# An antibody interface on a Costars domain protein

The target was a Costars domain-containing protein from Rhabditida, an order of nematodes; the sequence may represent just one domain. The site was mostly helical, mixing charged side chains with aromatic and aliphatic ones.

Target: MTIVSPMWIPKIAPCFPKHIEREMVQVCEVIVEYGRVSKRTGQVAIQFGELFRVYQFISDKVVGMLLRARKHKMVDFEGEMLFQRRDEEVVITLLWTPEQIAAALAK

Starting antibody Fv: VH: DVQLKQSGSSLVQPSQSLSVTCTVSGFPPTLYRIHWVRQSPGKGLEWLGVIGLFIGPLYNAAFISRLSITKDNSKSQVFFKMNSLQARDTAIYYCARSQLTNEGRPSMAYWGQGTSVTVSS VL: DIQVTQTPSSLSASLGGKVTITCKTSQDVFEYFAWYQHKPGKGPRLLIHYASTLQPGIPSRFSGSGSGRDYSFSISNLEPEDIATYYCLQSIMVFTFGGGTKLEIK

Modelled complex:
């Protein structure tokens, strides 16, 4: 997965959705903090099981936030749903760079 | 190169406030969390709080009533304020940031130079 | 709040020897756990993160282990520059330092 440059966010379709919520950015912030940078792609990624364990200190709604973030093309992962025991090794990949996230929220 | 540079006062009268500014360079400041830690001669290291983009500010419960952490991303600055200082608050105050590496695990790897604060009697 | 209990509070050991410091947390911290060295007049120095991973530039005579609520840190082949106070840190969201261990070399 190739990192998309910052110019994709305000000036390139798909448009940056106006209803990006605090909770979706919070998930991305946690992924940046606890995830690892892929040497192949330069993207930050984390296994779902690890993200779930960390996120229980924030809220119990991480699966819902991940599904919404994927809909807005902020993250990507395989499967239509995420289940704690079944999907612990599923990789959640951050599609936005930390810089893109920061720029989107400075507006 | 990651740098955290601290400013602010070093001598405070009892019951007054401490303000310290941490200026961050060498990385985009808005997505990383900045922690505050103090070191006192008798108590060692104490974690005081953290601020990130939407995570935080979070505070050590013992300090929450008199502590305020804020930021100005346009200036790459984080502001630490602690009210009602007493002699027991004499310490070296640090800002710190986790390392953004291919390991990505939270740890305070980058430290400011410290701000020595003496609360006069 | 996650409580962290660090033992012992002080140690005295011989050059070339080995010491072990332990920390216990009030709840599982999933190896989000670190060890710091602090010397007078200097800022804290990160030695180990994620329970057992050495920071770049830290000698392999430093080691860490543990999981769940129980974490250990060891220094082997003690050298004079190891005189310091050592702190553990749980690093999940709201951080907590242990009370510290002063190491002296006799």
């Amino acid at each position: 997965m190739t990192i998309v440059s910052p110019m994709w966010i305000p000036k390139i379709a798909p448009c940056f959705p106006k209803h990006i919520e605090r909770e979706m950015v919070q998930v991305c912030e946690v992924i940046v903090e606890y995830g690892r940078v892929s040497k192949r792609t330069g993207q930050v990624a984390i296994q779902f099981g690890e993200l779930f364990r960390v996120y229980q200190f924030i809220s119990d709604k991480v699966v819902g936030m991940l599904l919404r973030a994927r809909k807005h093309k902020m993250v990507d992962f395989e499967g239509e749903m995420l289940f704690q025991r079944r999907d612990e090794e599923v990789v959640i990949t951050l599609l936005w760079t930390p810089e893109q996230i920061a720029a989107a929220l400075a507006k | 190169d990651v740098q955290l540079k601290q400013s602010g006062s070093s001598l405070v009268q009892p019951s007054q406030s401490l303000s310290v500014t941490c200026t961050v360079s060498g990385f985009p400041p808005t997505l990383y969390r900045i922690h505050w830690v103090r070191q006192s001669p008798g108590k060692g290291l104490e974690w005081l709080g953290v601020i990130g983009l939407f995570i935080g500010p979070l505070y050590n419960a013992a300090f929450i009533s008199r502590l305020s952490i804020t930021k100005d991303n346009s200036k790459s600055q984080v502001f630490f304020k602690m009210n009602s200082l007493q002699a027991r608050d004499t310490a070296i105050y640090y800002c710190a940031r986790s390392q953004l590496t291919n390991e990505g695990r939270p740890s305070m790897a980058y430290w400011g130079q410290g701000t020595s604060v003496t609360v006069s009697s | 709040d996650i409580q962290v209990t660090q033992t012992p509070s002080s140690l005295s050991a011989s050059l070339g020897g080995k010491v072990t410091i332990t920390c216990k947390t009030s709840q599982d911290v999933f190896e989000y756990f670190a060890w710091y060295q602090h010397k007078p007049g200097k800022g804290p120095r990160l030695l180990i993160h994620y329970a057992s991973t050495l920071q770049p530039g830290i000698p392999s005579r430093f080691s860490g282990s543990g999981s769940g609520r129980d974490y250990s840190f060891s220094i082997s082949n003690l050298e004079p520059e190891d005189i310091a106070t050592y702190y553990c840190l749980q690093s999940i969201m709201v951080f907590t330092f242990g009370g510290g261990t002063k190491l002296e070399i006799k």

Antibody residues are marked HC (heavy chain) or LC (light chain) and numbered sequentially along each chain; unmarked residues belong to the target. All structures and effects on binding came from prediction rather than measurement, so they are at best informed guesses. Each design was made from, and compared with, the best so far, called the template.

## The loops around Glu29 and Tyr34

The first design changed HC phenylalanine 54 to tyrosine and HC proline 106 to leucine. The phenylalanine had rested against Arg22, Val25 and Leu105, with backbone hydrogen bonds to Arg22 and Glu29; the proline had touched Glu33 and Tyr34. The design ranked lower. The pose shifted, HC Tyr54 exchanged the Glu29 bond for one to Gln26, and HC Leu106 found no lasting contact. Either mutation could have been responsible.

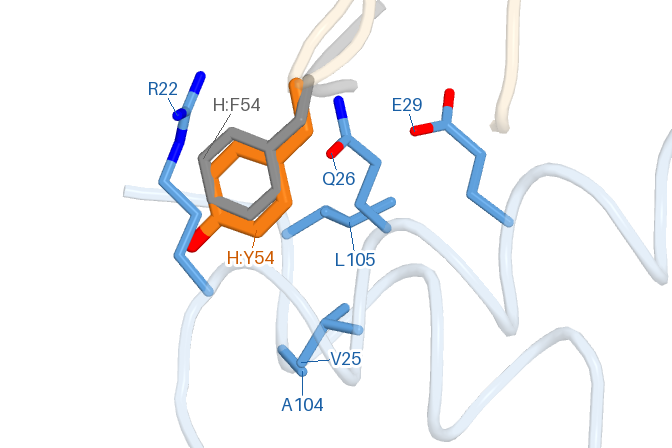
HC phenylalanine 54 to tyrosine near Arg22, Val25, Glu29 and Leu105, with the old side chain gray, the new orange and target residues blue. Each close-up shows one of several predicted models, with close polar atoms joined by dashes; the text counts only contacts that most of the models share.

Next came LC isoleucine 92 to arginine, replacing a side chain that lay against Val54 and Phe57. The predicted effect was strongly negative. No reliable pose emerged, but a long, charged residue probably suited this hydrophobic patch poorly.

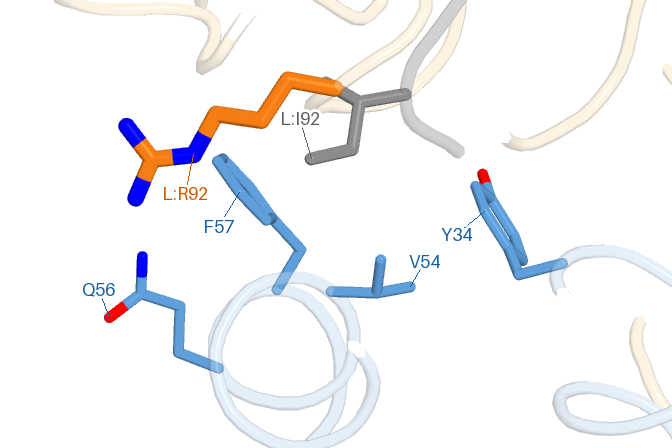
LC isoleucine 92 to arginine, overlaid on the earlier pose, near Val54 and Phe57.

HC threonine 30 to serine removed a methyl group from a residue touching Ala102. The ranking barely moved. The serine lost that contact, suggesting it had contributed little.

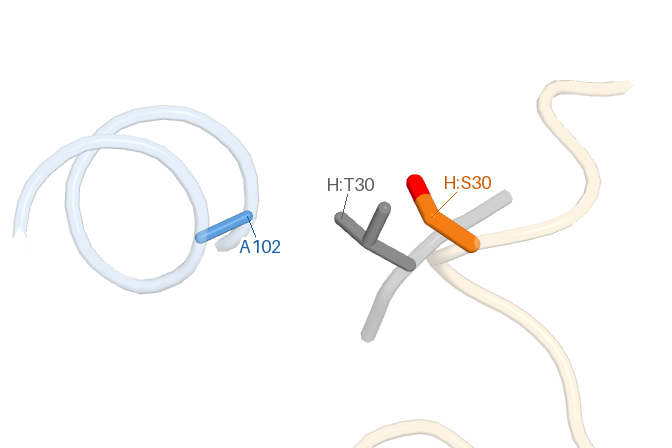
HC threonine 30 to serine beside Ala102.

HC leucine 100 to arginine altered a residue that only grazed Val32. This design ranked higher and became the template. The arginine merely brushed Val32, Val37, Val44 and Pro98, but the pose shifted, bringing HC Leu31 against Glu99 and HC Leu53 against Glu29 and Val32. The benefit may therefore have come indirectly, from how the neighboring loops settled.

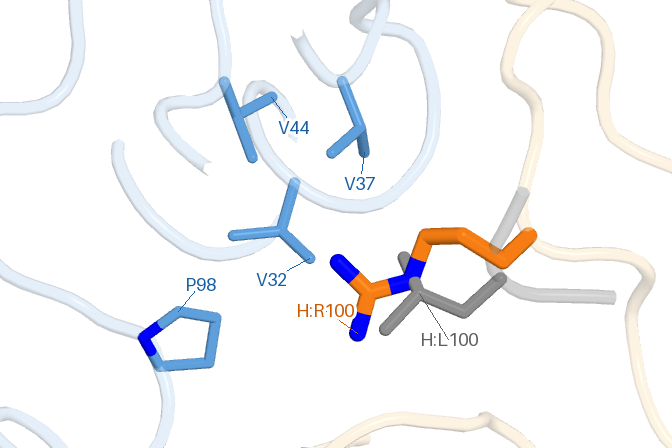
HC leucine 100 to arginine near Val32, Val37, Val44 and Pro98.

## The light chain at Tyr34 and Glu50

One design paired LC serine 91 to leucine with LC methionine 93 to isoleucine. Both original residues hydrogen-bonded to Tyr34 through their backbones, and the methionine also nestled among Tyr34, Val54, Phe57 and Ile58. The predicted effect was positive, and both mutations joined the template. Those contacts all persisted, while LC Gln27 reached Phe57 and HC Pro106 left Glu33. The less flexible isoleucine may have fitted the patch at a lower entropic cost, though neither mutation was tested alone.

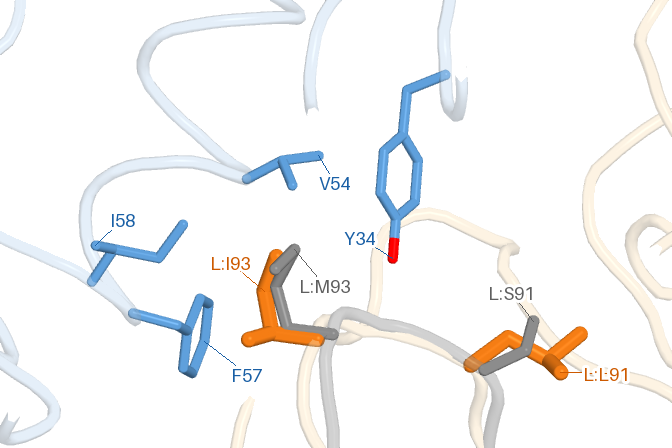
LC serine 91 to leucine and LC methionine 93 to isoleucine near Tyr34, Val54, Phe57 and Ile58, with the old binder overlaid on the new pose.

LC tyrosine 32 to histidine shortened an aromatic residue that touched Tyr34 and Val54 and hydrogen-bonded to Glu50. The design ranked level with the template. Histidine kept only the Tyr34 contact, so the other interactions appeared dispensable.

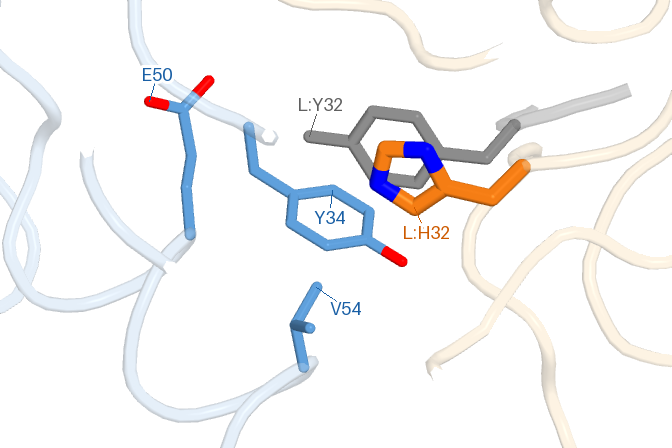
LC tyrosine 32 to histidine near Tyr34, Glu50 and Val54.

That position changed again with LC tyrosine 32 to glutamate, accompanied by HC phenylalanine 54 to tyrosine. In this template, the phenylalanine lay against Val25, Glu29, Pro98, Ile101 and Leu105. The pair ranked far lower. HC Tyr54 kept most of its packing and hydrogen-bonded to the Pro98 backbone, while LC Glu32 touched only Tyr34. Histidine had lost the same contacts harmlessly, so repulsion from Glu50 was a plausible cause. However, HC Tyr54 had now appeared in both this design and an earlier lower-ranking one, and could have shared the blame.

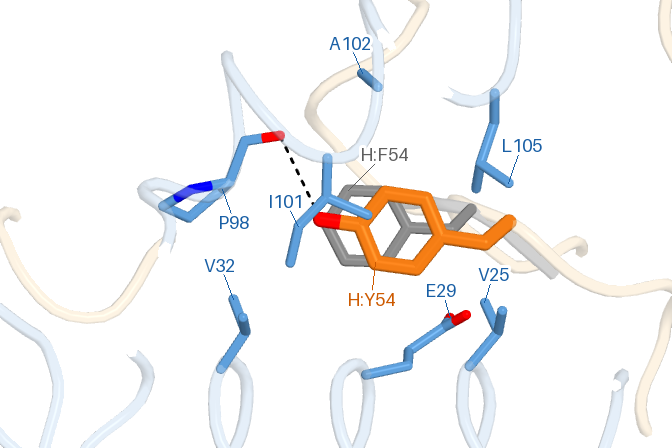
HC phenylalanine 54 to tyrosine near Val25, Glu29, Pro98, Ile101 and Leu105.

## The heavy chain along Glu29 and Val32

HC leucine 53 to methionine was combined with LC valine 94 to isoleucine. The leucine pressed against Glu29 and Val32 and made a backbone hydrogen bond to Glu29; the valine had no regular partner. The predicted effect was neutral. Methionine reproduced the leucine's contacts and LC Ile94 stayed unengaged, as might be expected of conservative swaps.

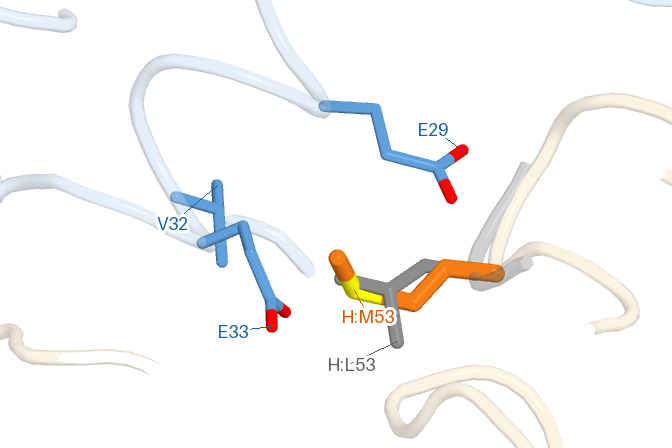
HC leucine 53 to methionine near Glu29, Val32 and Glu33.

Another design took HC leucine 53 to arginine, along with HC proline 57 to alanine, a position with no consistent target contact. It ranked far below the template. The antibody adopted a different pose, in which HC Arg53 touched Glu33 but lost Val32 and the Glu29 bond, and HC Ala57 remained unengaged. Nearby glutamates were apparently no guarantee that arginine would fit, although removing the proline could also have loosened the loop.

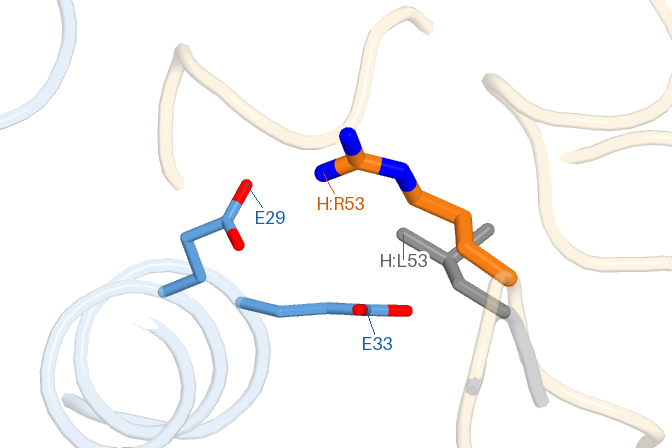
HC leucine 53 to arginine near Glu29 and Glu33, with the old binder overlaid on the new pose.

HC leucine 53 to methionine returned with HC serine 98 to leucine, where the serine had just skimmed Glu33. The ranking was essentially unchanged. Methionine kept the leucine's contacts and added Glu33, while HC Leu98 remained peripheral. HC Arg33 moved its salt bridge from Glu33 to Glu29, perhaps an even trade.

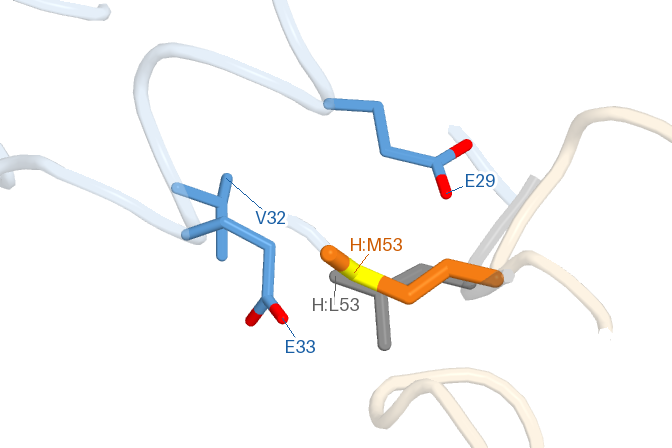
HC leucine 53 to methionine alongside Glu29, Val32 and Glu33.

HC threonine 101 to leucine placed a hydrophobic side chain where there had been no stable contact. The predicted effect was negligible. The leucine did reach Val32, but this contact at the rim seemed to add little.

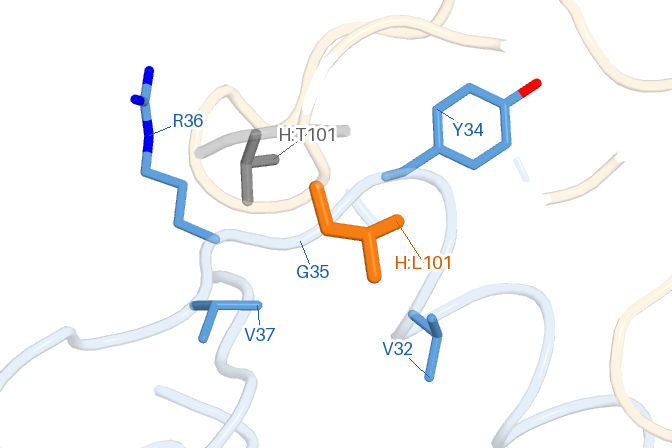
HC threonine 101 to leucine near Val32, Tyr34 and Val37.

HC tyrosine 59 to phenylalanine removed the hydroxyl from another residue without a steady partner. The design ranked about the same. Phenylalanine also stayed clear of the target, which probably explained the indifference.

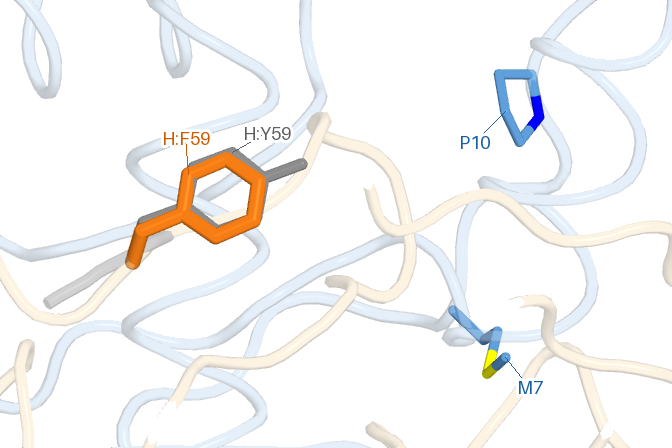
HC tyrosine 59 to phenylalanine, shown with Met7 and Pro10.

## The hydrophobic surfaces at Phe57 and Val32

LC isoleucine 92 to phenylalanine enlarged a residue that, in this template, leaned on Phe57. The predicted effect was strongly negative. The new ring touched Arg53 and Val54 as well as Phe57, so lost contacts did not explain the result. Together with the arginine mutation, it suggested that this position favored a compact, branched side chain, and that hydrophobicity alone was insufficient.

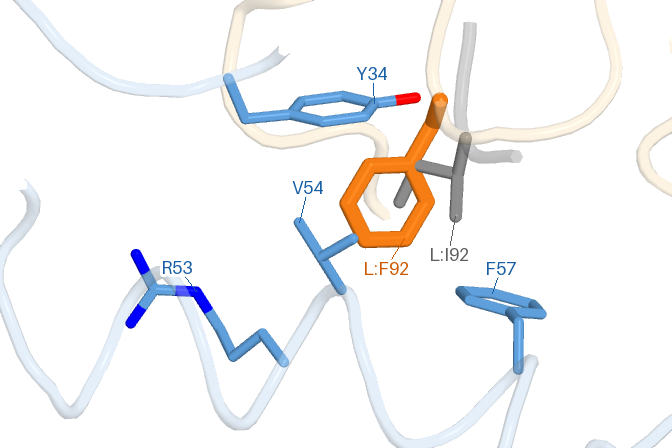
LC isoleucine 92 to phenylalanine near Tyr34, Arg53, Val54 and Phe57.

HC threonine 101 to isoleucine revisited that unengaged heavy-chain position while preserving its beta branching. It ranked neither higher nor lower. Isoleucine met Val32 and Pro98, but as with leucine, the extra packing appeared unimportant.

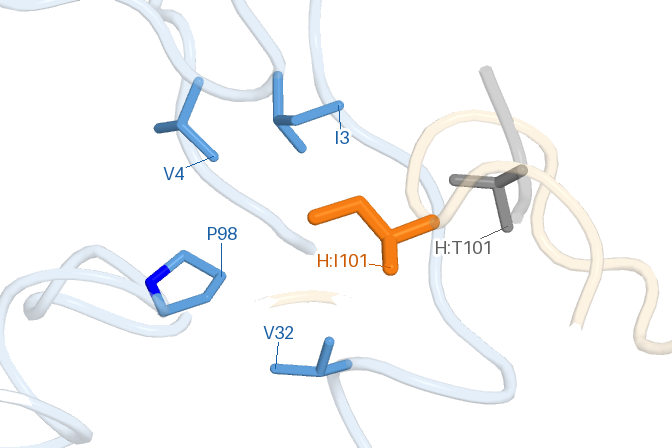
HC threonine 101 to isoleucine near Val32 and Pro98, with the old binder overlaid on the new pose.

LC isoleucine 93 to glutamine put a polar amide in place of the residue seated among Tyr34, Val54, Phe57 and Ile58. This design ranked lower. The backbone bond to Tyr34 survived, but the side chain packed only against Ile58. Losing nonpolar coverage of the patch was the likely cost.

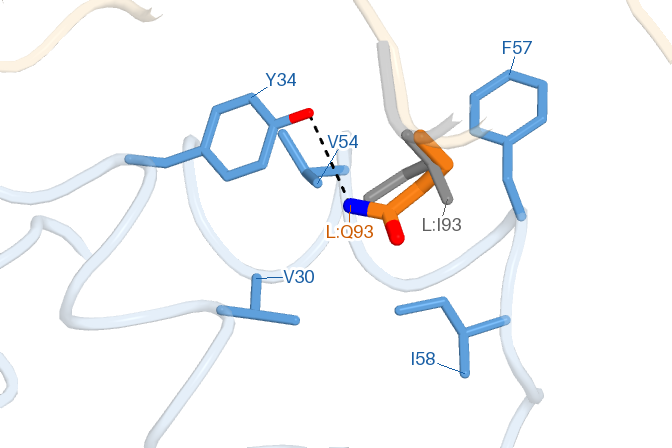
LC isoleucine 93 to glutamine near Tyr34, Val54, Phe57 and Ile58.

HC leucine 53 to methionine was also tried alone, at its position against Glu29 and Val32. The predicted effect was again neutral. Both contacts and the backbone bond remained, and HC Arg33 gained a salt bridge to Glu29. The two hydrophobic side chains seemed interchangeable here.

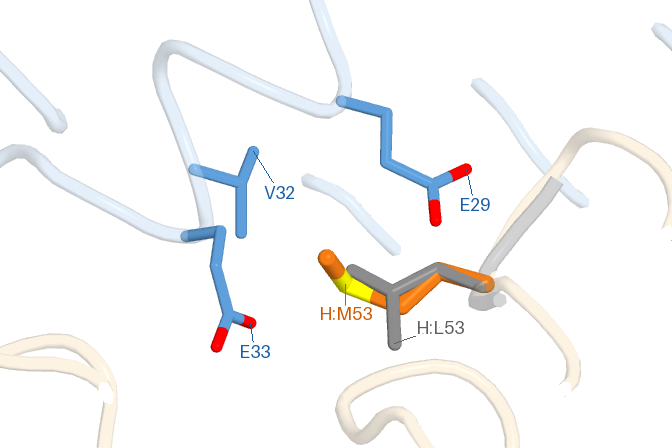
The single mutation HC leucine 53 to methionine near Glu29, Val32 and Glu33.

## The whole interface

The best design carried HC leucine 100 to arginine, LC serine 91 to leucine and LC methionine 93 to isoleucine. It ranked far higher than the starting antibody, with a confidently predicted interface.

Its sequence: VH: DVQLKQSGSSLVQPSQSLSVTCTVSGFPPTLYRIHWVRQSPGKGLEWLGVIGLFIGPLYNAAFISRLSITKDNSKSQVFFKMNSLQARDTAIYYCARSQRTNEGRPSMAYWGQGTSVTVSS VL: DIQVTQTPSSLSASLGGKVTITCKTSQDVFEYFAWYQHKPGKGPRLLIHYASTLQPGIPSRFSGSGSGRDYSFSISNLEPEDIATYYCLQLIIVFTFGGGTKLEIK

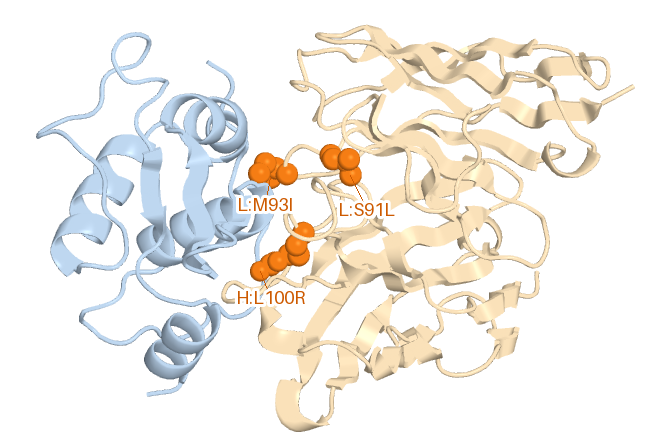
The whole final complex, with the target pale blue, the antibody pale orange and side chains that differ from the start as orange spheres.

The predictions favored a binder that covered two regions. At Tyr34, Val54, Phe57 and Ile58, they favored compact aliphatic side chains, with isoleucine at LC 92 and LC 93, and backbone hydrogen bonds to Tyr34 from LC Leu91 and LC Ile93. Tyrosine or histidine served at LC 32. Around Val25, Glu29 and Val32, they favored leucine or methionine at HC 53 and retaining HC Phe54, with the backbone of HC 53 to 55 bonded to Glu29. Arginine was preferred to leucine at HC 100, while HC Arg33 and HC Arg105, never mutated, formed salt bridges with Glu33 and Glu50.

The predictions argued against arginine or phenylalanine at LC 92 and glutamine at LC 93. Glutamate at LC 32, arginine at HC 53 and tyrosine at HC 54 were also suspect, though each was tested only alongside another mutation. Extra hydrophobic bulk at HC 98 or HC 101 brought no predicted gain.